# Recognition of a spore coat protein U-like protein by a minibinder

The target was a spore coat protein U-like protein from Betaproteobacteria, possibly a single domain of it, and the binder had 82 residues.

Target sequence: MLALGLIGIGANALAADTATVVVGATVLSKSNCKFNAPGTATLAFGNVDPASGSPATASTSLVLRCGGAAASATFNLTHDSGQWETAPNANRMKHATASPAEYMAYTLTLTPQSATIPKNTDQTITIDGSIAPADFQNASMGSYADSVVITLNP

Starting binder sequence: SEEEEEEEFRREMEEAQERFRERMARAESLSEAERAFDEFMREMEELERRFEERGGKPHEMDSDVFIFLKNDDDEEEEEEEQ

Co-folded model of the target and the binder:
Amino acid sequence: MLALGLIGIGANALAADTATVVVGATVLSKSNCKFNAPGTATLAFGNVDPASGSPATASTSLVLRCGGAAASATFNLTHDSGQWETAPNANRMKHATASPAEYMAYTLTLTPQSATIPKNTDQTITIDGSIAPADFQNASMGSYADSVVITLNP
Amino acid sequence: SEEEEEEEFRREMEEAQERFRERMARAESLSEAERAFDEFMREMEELERRFEERGGKPHEMDSDVFIFLKNDDDEEEEEEEQ
Repeated sequence: MLALGLIGIGANALAADTATVVVGATVLSKSNCKFNAPGTATLAFGNVDPASGSPATASTSLVLRCGGAAASATFNLTHDSGQWETAPNANRMKHATASPAEYMAYTLTLTPQSATIPKNTDQTITIDGSIAPADFQNASMGSYADSVVITLNP
Repeated sequence: SEEEEEEEFRREMEEAQERFRERMARAESLSEAERAFDEFMREMEELERRFEERGGKPHEMDSDVFIFLKNDDDEEEEEEEQ
């Protein structure tokens, strides 16, 4: 007898892509805080399933440390809107080959965005990215990328 | 075979990403970092175009965020004339 639970279902065509966003960080003013090396990080969403009903998410981290004369220091982080934003905080990745140009919107969250920490103490910042299903479900296959600058403010 | 073509494409892409990361690590300004990113975008486009021209079909969305951090330990430029 055939195993009826396995009839013809295994060949769902799952299209999965990854998009690449490049983030740079600069110090806008002299502060007692600095990002630790390396000066770059990658937020990889991995394969994105266009049939998914859930956001595609990714996470990475960076580390900073503060010095100076005071026992503690405050930092504040901002990020820009990337290379192809439609408005402030409306980041988009760009498709490598599409003509006319195609984009995929995404969001970034820095946690903590600000804090007061003891000097000479490493502080990990979690960088979370998210792509809503509405932004990937009809997107073309291929590679997407963006570049974002994270700025450390006093 | 299709598998060999896909493996070669992935290898070429990984090499382009590695060259890009090395340029980003050496970049001394935001402008240099942006130029490195622009060149990487062009390389990525060319690799995907050639893959497609040989009958390859992208079946993955590859989405990466590259984060570049500039610290105070970069030397300051003097703004004064001599």

The site consisted mainly of strands and loops. In the starting model, binder residues 61 to 70 formed a strand that hydrogen-bonded to target segments around Val21, Leu43 and Tyr144, while the binder's second helix lay across target Trp84, Ala96 and Ala145. Every structure and binding outcome described here was computed rather than measured.

## 1. Position 41

The first variant had tyrosine in place of Met41, a second-helix residue resting against target Trp84 and Ala145. Carrying this mutation, the binder formed a weaker predicted interaction than the starting design, which remained the reference, the best design so far. Tyr41 could not be placed reliably, so crowding by its rigid ring was only a possible explanation.

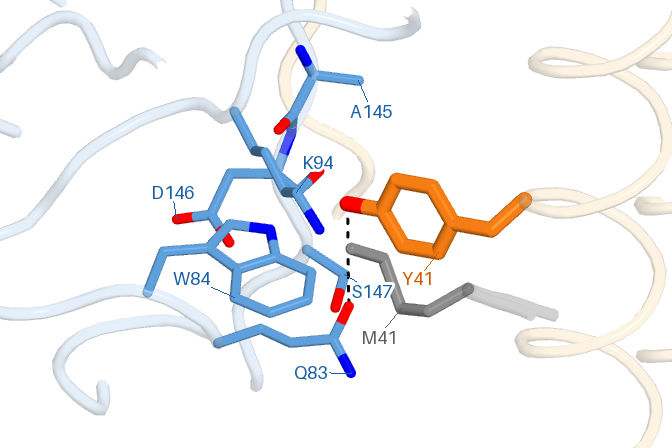
Tyrosine in place of Met41 near target Trp84 and Ala145, with the old side chain gray, the new one orange and target residues blue. Dashes in these pictures mark polar contacts in a single prediction; only those that persist from model to model count as bonds in the text.

## 2. Positions 61 and 64

This variant had isoleucine in place of Met61 and glutamine in place of Asp64, both in the strand. Met61 had touched target Val48, Met104, Ala139 and Met141; Asp64 had met target Ala19 and Thr20. Relative to the reference, predicted affinity was raised, and both mutations were kept.

The pose shifted. Ile61 exchanged target Ala139 for Tyr144 and added a backbone hydrogen bond with Val48, while Gln64 touched target Ala44 and paired with the backbone of Tyr144 and Asp146. Both new residues generally suit strands, so better pairing may have helped, but neither could be credited alone.

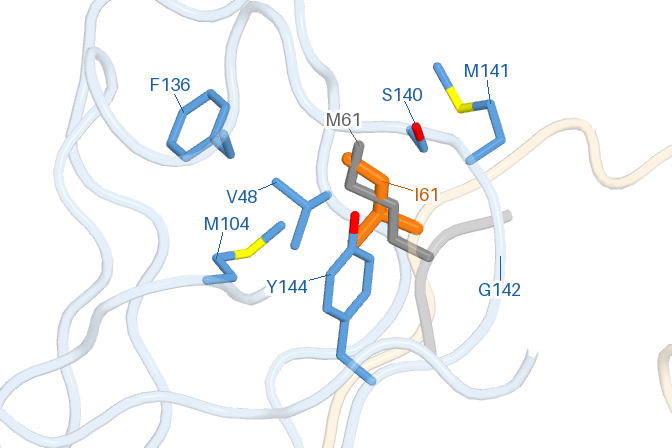
Isoleucine in place of Met61, among target Val48, Met104, Met141 and Tyr144.

## 3. Positions 62 and 73

Histidine in place of Asp62 came with glutamine in place of Asp73. Asp62 had paired with the backbone of target Gly142 and Tyr144, and Asp73, in the loop after the strand, had formed a salt bridge with target Lys34. Taken together, the mutations appeared to disfavor predicted binding and were dropped.

The pose moved, and His62 kept its backbone bonds, but Gln73 only grazed target Ala25. Loss of the salt bridge was a plausible cause, though not an isolated one.

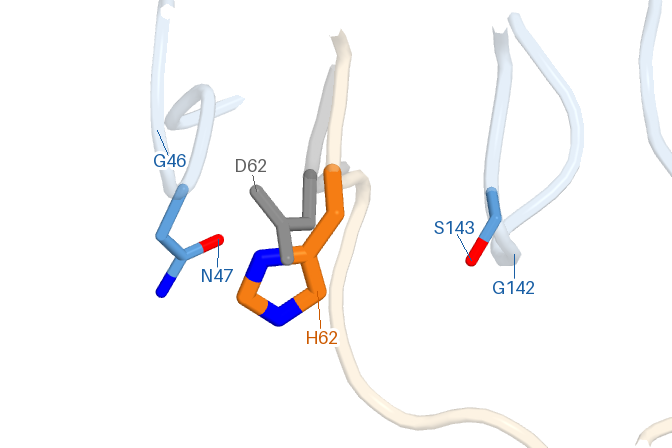
Histidine in place of Asp62, near target Asn47, Gly142 and Ser143.

## 4. Position 63

Next came proline in place of Ser63, a strand residue touching target Phe45 and Met93. The prediction made this mutation a winner for binding, and it entered the reference. Pro63 retained the backbone bond with target Phe45 and also reached Val48, Met104 and Ile131. Proline often disrupts strands, but here its nonpolar ring probably filled a hydrophobic pocket better than serine had.

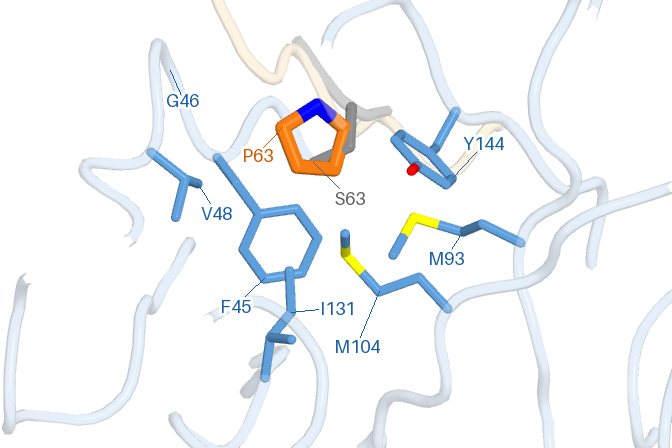
Proline in place of Ser63, among target Phe45, Val48, Met93 and Ile131.

## 5. Position 60

In the loop before the strand, lysine was tried in place of Glu60, which had hydrogen-bonded to target Asn47 and the backbone of Gly142. Due to this mutation, the modelled interaction was reinforced, and lysine was retained. Lys60 kept both neighbors but lost the hydrogen bond to Asn47. The contacts did not explain the gain; reducing the binder's considerable negative charge may have helped.

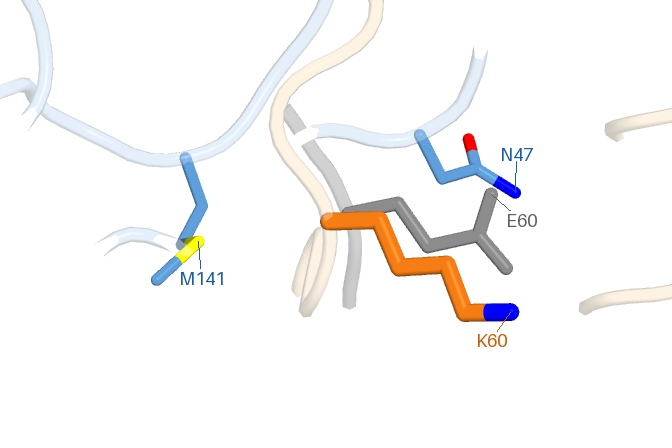
Lysine in place of Glu60, near target Asn47 and Met141.

## 6. Position 71

Just beyond the strand, methionine stood in place of Asn71, which had touched target Lys34 and hydrogen-bonded to the backbone of Phe35. With methionine swapped in, the design ended up a far weaker predicted binder, and asparagine stayed.

Met71 still touched Lys34 but lacked the hydrogen bond. Binder Asp72 also lost its packing against target Ser31, and binder Asp73 its salt bridge, suggesting that the asparagine amide had anchored the whole loop.

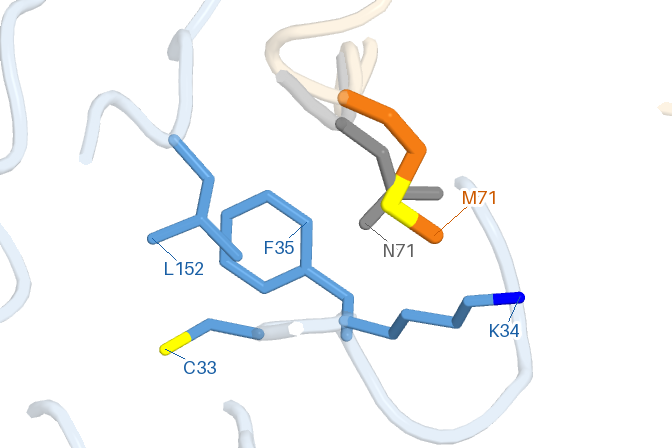
Methionine in place of Asn71, beside target Lys34 and Phe35.

## 7. Position 68

This variant had lysine in place of Phe68, whose backbone had paired with target Val148 and Ile150. Carrying lysine, the binder formed a stronger computed interaction and became the reference. The pairing persisted, and binder Asp72 regained a hydrogen bond to the backbone of target Ser31. The phenyl ring had lacked steady packing against the target in the reference, so a charged, readily solvated side chain may have suited this position better.

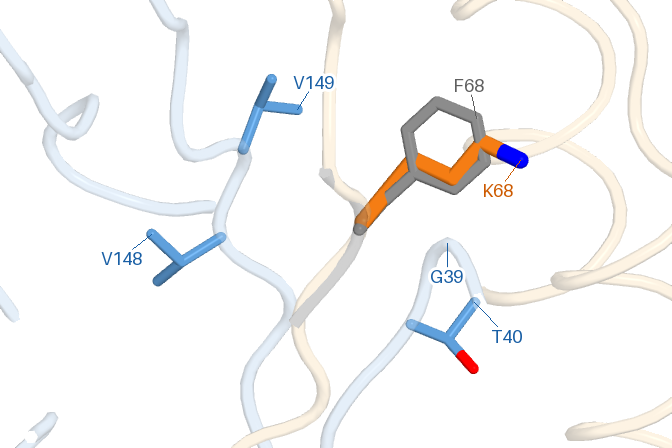
Lysine in place of Phe68, near target Thr40, Val148 and Val149.

## 8. Position 72

Alanine was introduced in place of Asp72, the loop residue bonded to target Ser31. Relative to the reference, predicted affinity was neither clearly raised nor lowered, and aspartate remained. Ala72 made a backbone hydrogen bond with target Leu152, which perhaps offset the loss of Ser31.

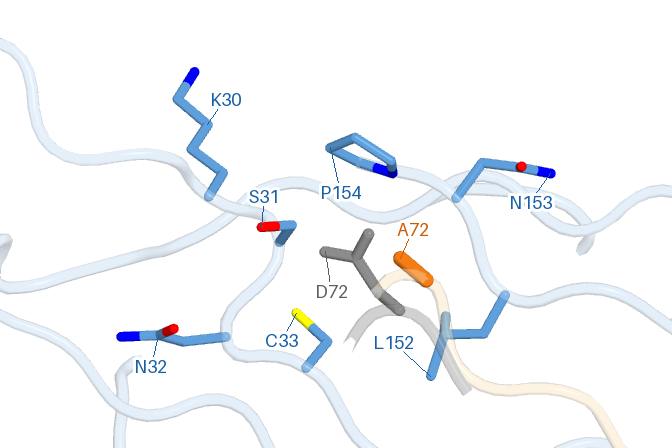
Alanine in place of Asp72, near target Ser31 and Leu152.

## 9. Position 51

The second helix received tyrosine in place of Phe51, which had no consistent contact with the target. Taken on its own, the mutation appeared about neutral for modelled binding and was not kept. Tyr51 also stayed clear of the target, presumably leaving its hydroxyl no partner there.

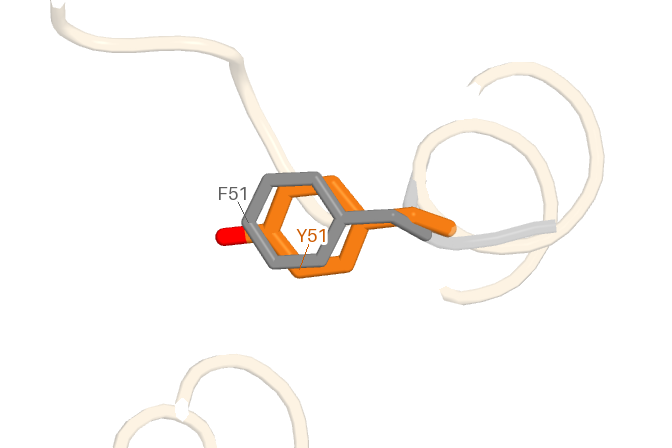
Tyrosine in place of Phe51, with no target residue close enough to show.

## 10. Positions 12 and 30

Lysine in place of Glu12 accompanied valine in place of Leu30. Glu12, in the first helix, had lain outside the interface, while Leu30, in the second, had touched target Val149. The pair could be called neutral for predicted binding, and the reference stood. Lys12 found no partner and Val30 still reached Val149, so the shorter hydrophobic side chain seemed sufficient.

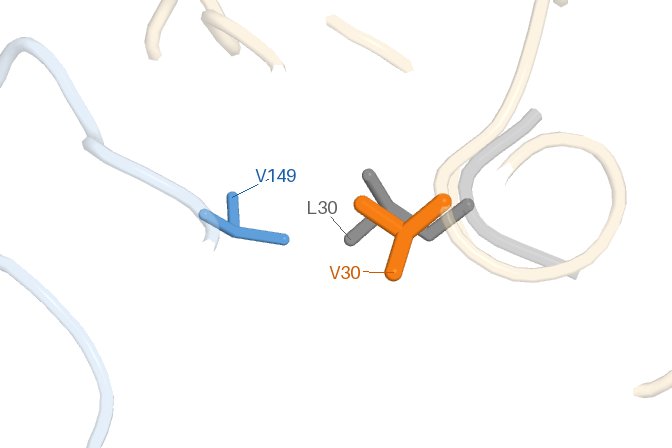
Valine in place of Leu30, beside target Val149.

## 11. Positions 44, 70, 78 and 80

This variant combined alanine in place of Met44, arginine in place of Lys70, and aspartate in place of both Glu78 and Glu80. Met44, in the second helix, had rested on target Ala96 and Ser143. Lys70 had touched target Thr151 and paired with Ile150 and Leu152, while the third-helix glutamates had no lasting contacts. Due to these mutations, the computed interaction was undermined, and the set was discarded.

Ala44 no longer reached the target, binder Met41 lost target Lys94, and Arg70 kept only its backbone bonds. Reduced helix packing was a likely cause, although no mutation was tested alone.

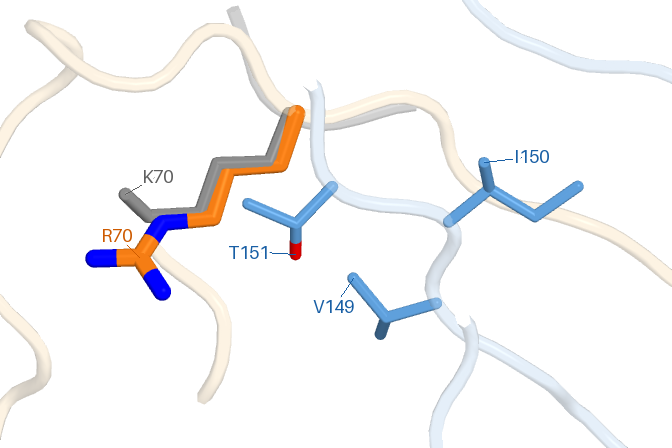
Arginine in place of Lys70, near target Val149, Ile150 and Thr151.

## 12. Position 49

Lysine was tried in place of Arg49, a second-helix residue that had merely brushed target Thr97. With lysine swapped in, the design was predicted to bind much like the reference, which was retained. Lys49 remained equally peripheral and kept the charge, probably explaining the tolerance, although binder Glu48 lost contact with target Ala96.

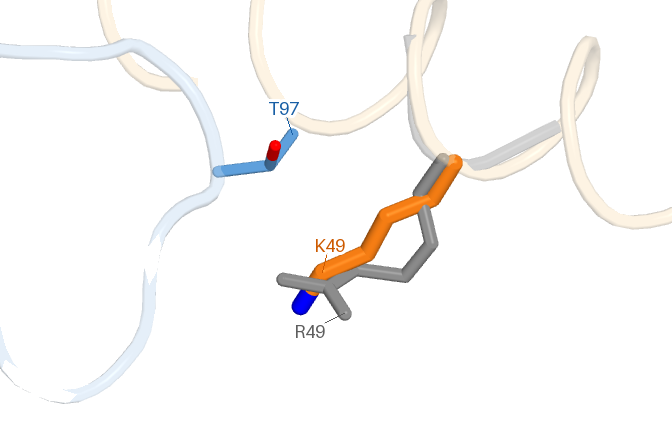
Lysine in place of Arg49, near target Thr97.

## 13. Position 59

Next came aspartate in place of His59, a loop residue in marginal contact with target Met141. Carrying aspartate, the binder formed a predicted interaction that roughly matched the reference, so histidine stayed. Asp59 was just as marginal, suggesting little role in recognition, and binder Asp72 lost its packing against target Ser31 without evident cost.

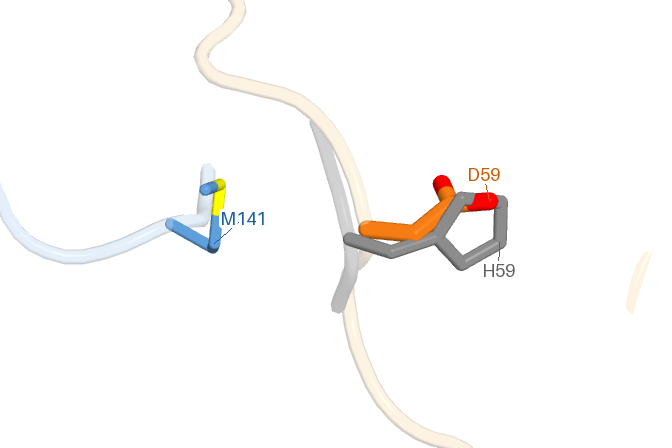
Aspartate in place of His59, near target Met141.

## 14. Position 80

The third helix received isoleucine in place of Glu80, which had no stable target partner. Relative to the reference, expected affinity was essentially unchanged, and the mutation was set aside. Ile80 found no surface to cover. Binder Asp72 let go of target Ser31, again suggesting that this contact was dispensable.

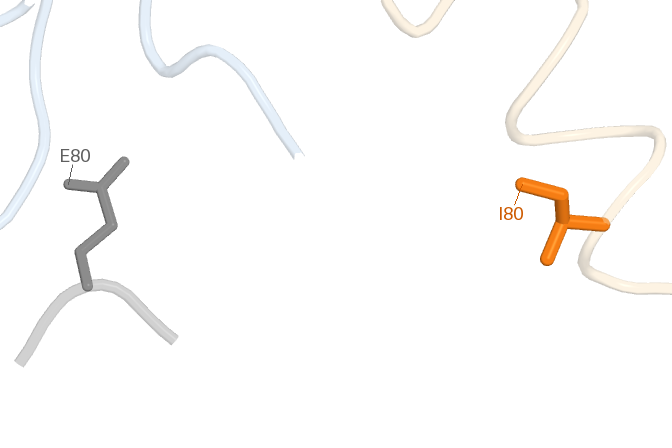
Isoleucine in place of Glu80, with the old binder superimposed on the new pose and no target residue near enough to show.

## 15. Positions 62 and 72

Glutamate in place of Asp62 was paired with alanine in place of Asp72. The former aspartate had bonded to target Gly142 and Tyr144, the latter to target Ser31. Taken together, the mutations appeared neutral for computed binding, and neither was adopted.

Glu62 preserved the backbone bonds, and Ala72 paired with target Leu152. The backbone of binder Ile61 gained a bond to target Asn47, while binder Lys70 lost target Thr151. These small changes may have balanced out.

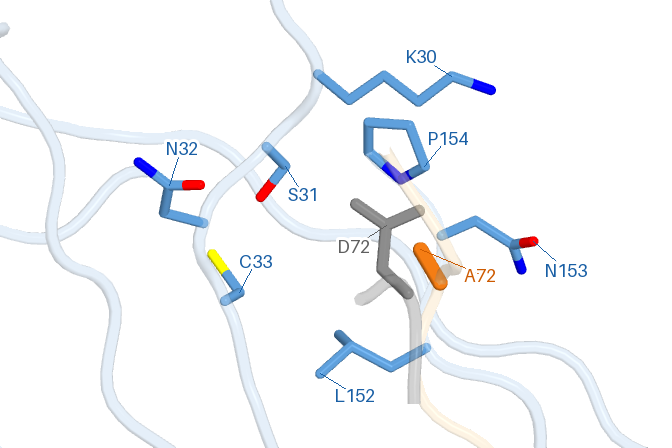
Alanine in place of Asp72, near target Ser31, Leu152 and Pro154.

## 16. Position 21

The first helix carried histidine in place of Arg21, which had scarcely reached target Thr42. The prediction marked this mutation as about neutral for binding, and arginine stayed. His21 made the same glancing contact, probably too slight to matter, while binder Glu48 lost its packing against target Ala96.

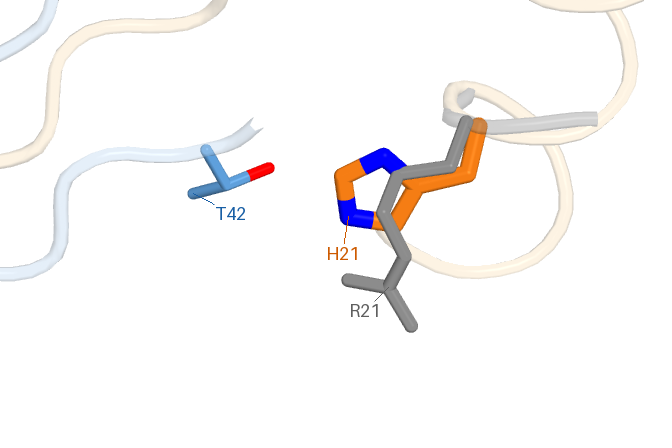
Histidine in place of Arg21, near target Thr42.

## 17. Position 60

Arginine was tested in place of Lys60, which had touched target Asn47 and paired with Gly142. The modelled interaction was largely undisturbed by this mutation, and lysine remained. Arg60 made the same contacts, consistent with charge mattering more here than side-chain shape.

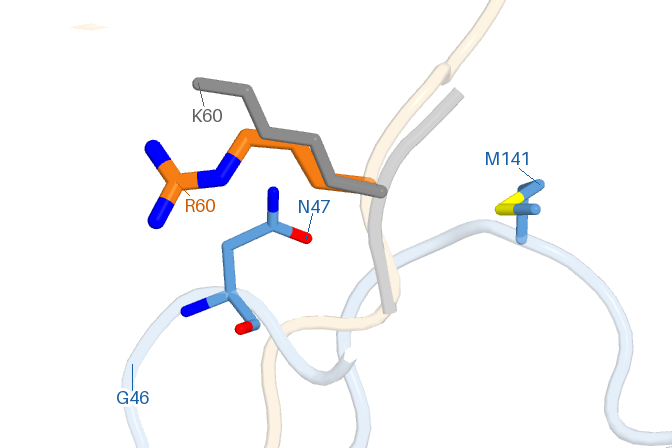
Arginine in place of Lys60, near target Gly46, Asn47 and Met141.

## 18. Positions 20, 30, 52 and 70

This variant had valine in place of both Phe20 and Leu30, methionine in place of Glu52, and arginine in place of Lys70. In the helices, Phe20 had lacked a steady partner, Leu30 had touched target Val149, and Glu52 had grazed target Thr97. Lys70 had lain against target Thr151. With these swapped in, the design ended up a stronger predicted binder and became the reference.

Val20 stayed free and Val30 kept its contact. Met52 settled against target Thr97, to which binder Glu48 now hydrogen-bonded, while Arg70 touched target Val149 and hydrogen-bonded to Thr151. These gains apparently outweighed losses such as binder Ile61's contact with target Pro50. No single mutation could be credited, particularly as Arg70 had also appeared in a variant predicted to be weaker.

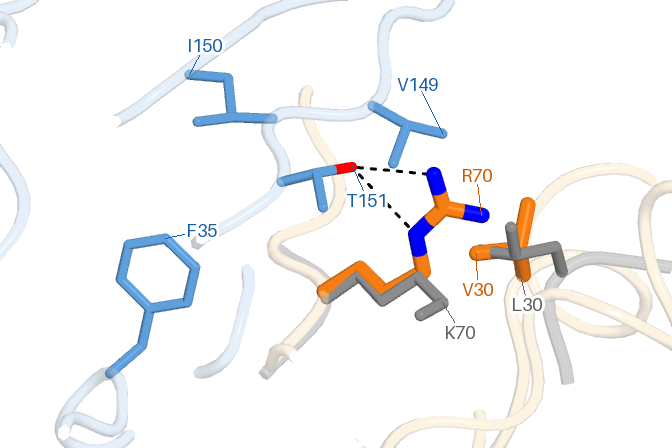
Arginine in place of Lys70 and valine in place of Leu30, near target Val149 and Thr151.

## The resulting design

Variant 18 was the best overall, with far better predicted binding than the start and a confidently modelled interface. It carried the new residues Val20, Val30, Met52, Lys60, Ile61, Pro63, Gln64, Lys68 and Arg70.

Final binder sequence: SEEEEEEEFRREMEEAQERVRERMARAESVSEAERAFDEFMREMEELERRFMERGGKPHKIDPQVFIKLRNDDDEEEEEEEQ

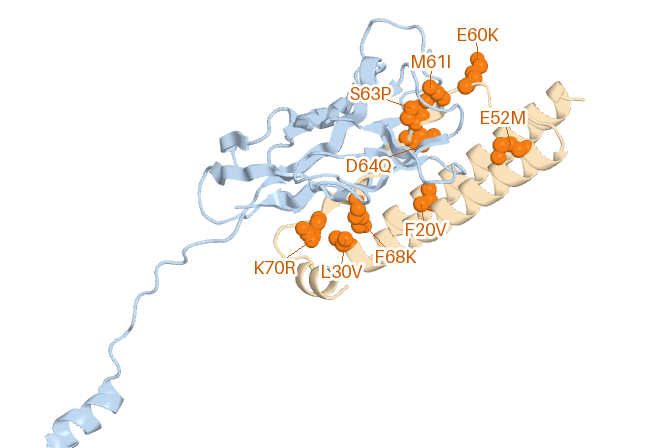
The final complex, with the target pale blue, the binder pale orange and side chains that differ from the start as orange spheres.

## What the target asked of a binder

The predictions favored a binder strand at positions 61 to 70, paired on one side with the target backbone between Gly39 and Val48 and on the other between Gly142 and Leu152. Alternating nonpolar binder residues, Ile61, Pro63, Val65, Ile67 and Leu69, filled the hydrophobic groove, although 65, 67 and 69 were never varied. Positive charge was favored at 60 and 68, and the hydrogen-bonding asparagine at 71, probably supported by aspartate at 73.

The binder's second helix supplied another surface, with Phe37 and Met41 on target Trp84, Met44 on target Ala96, and Glu48 and Met52 on target Thr97. Substitutions at peripheral binder positions 21, 49, 51, 59 and 80 made little difference when tried alone. The predictions argued most strongly against methionine at 71, also against tyrosine at 41, and less certainly against shortening Met44 or removing the charge of Asp73.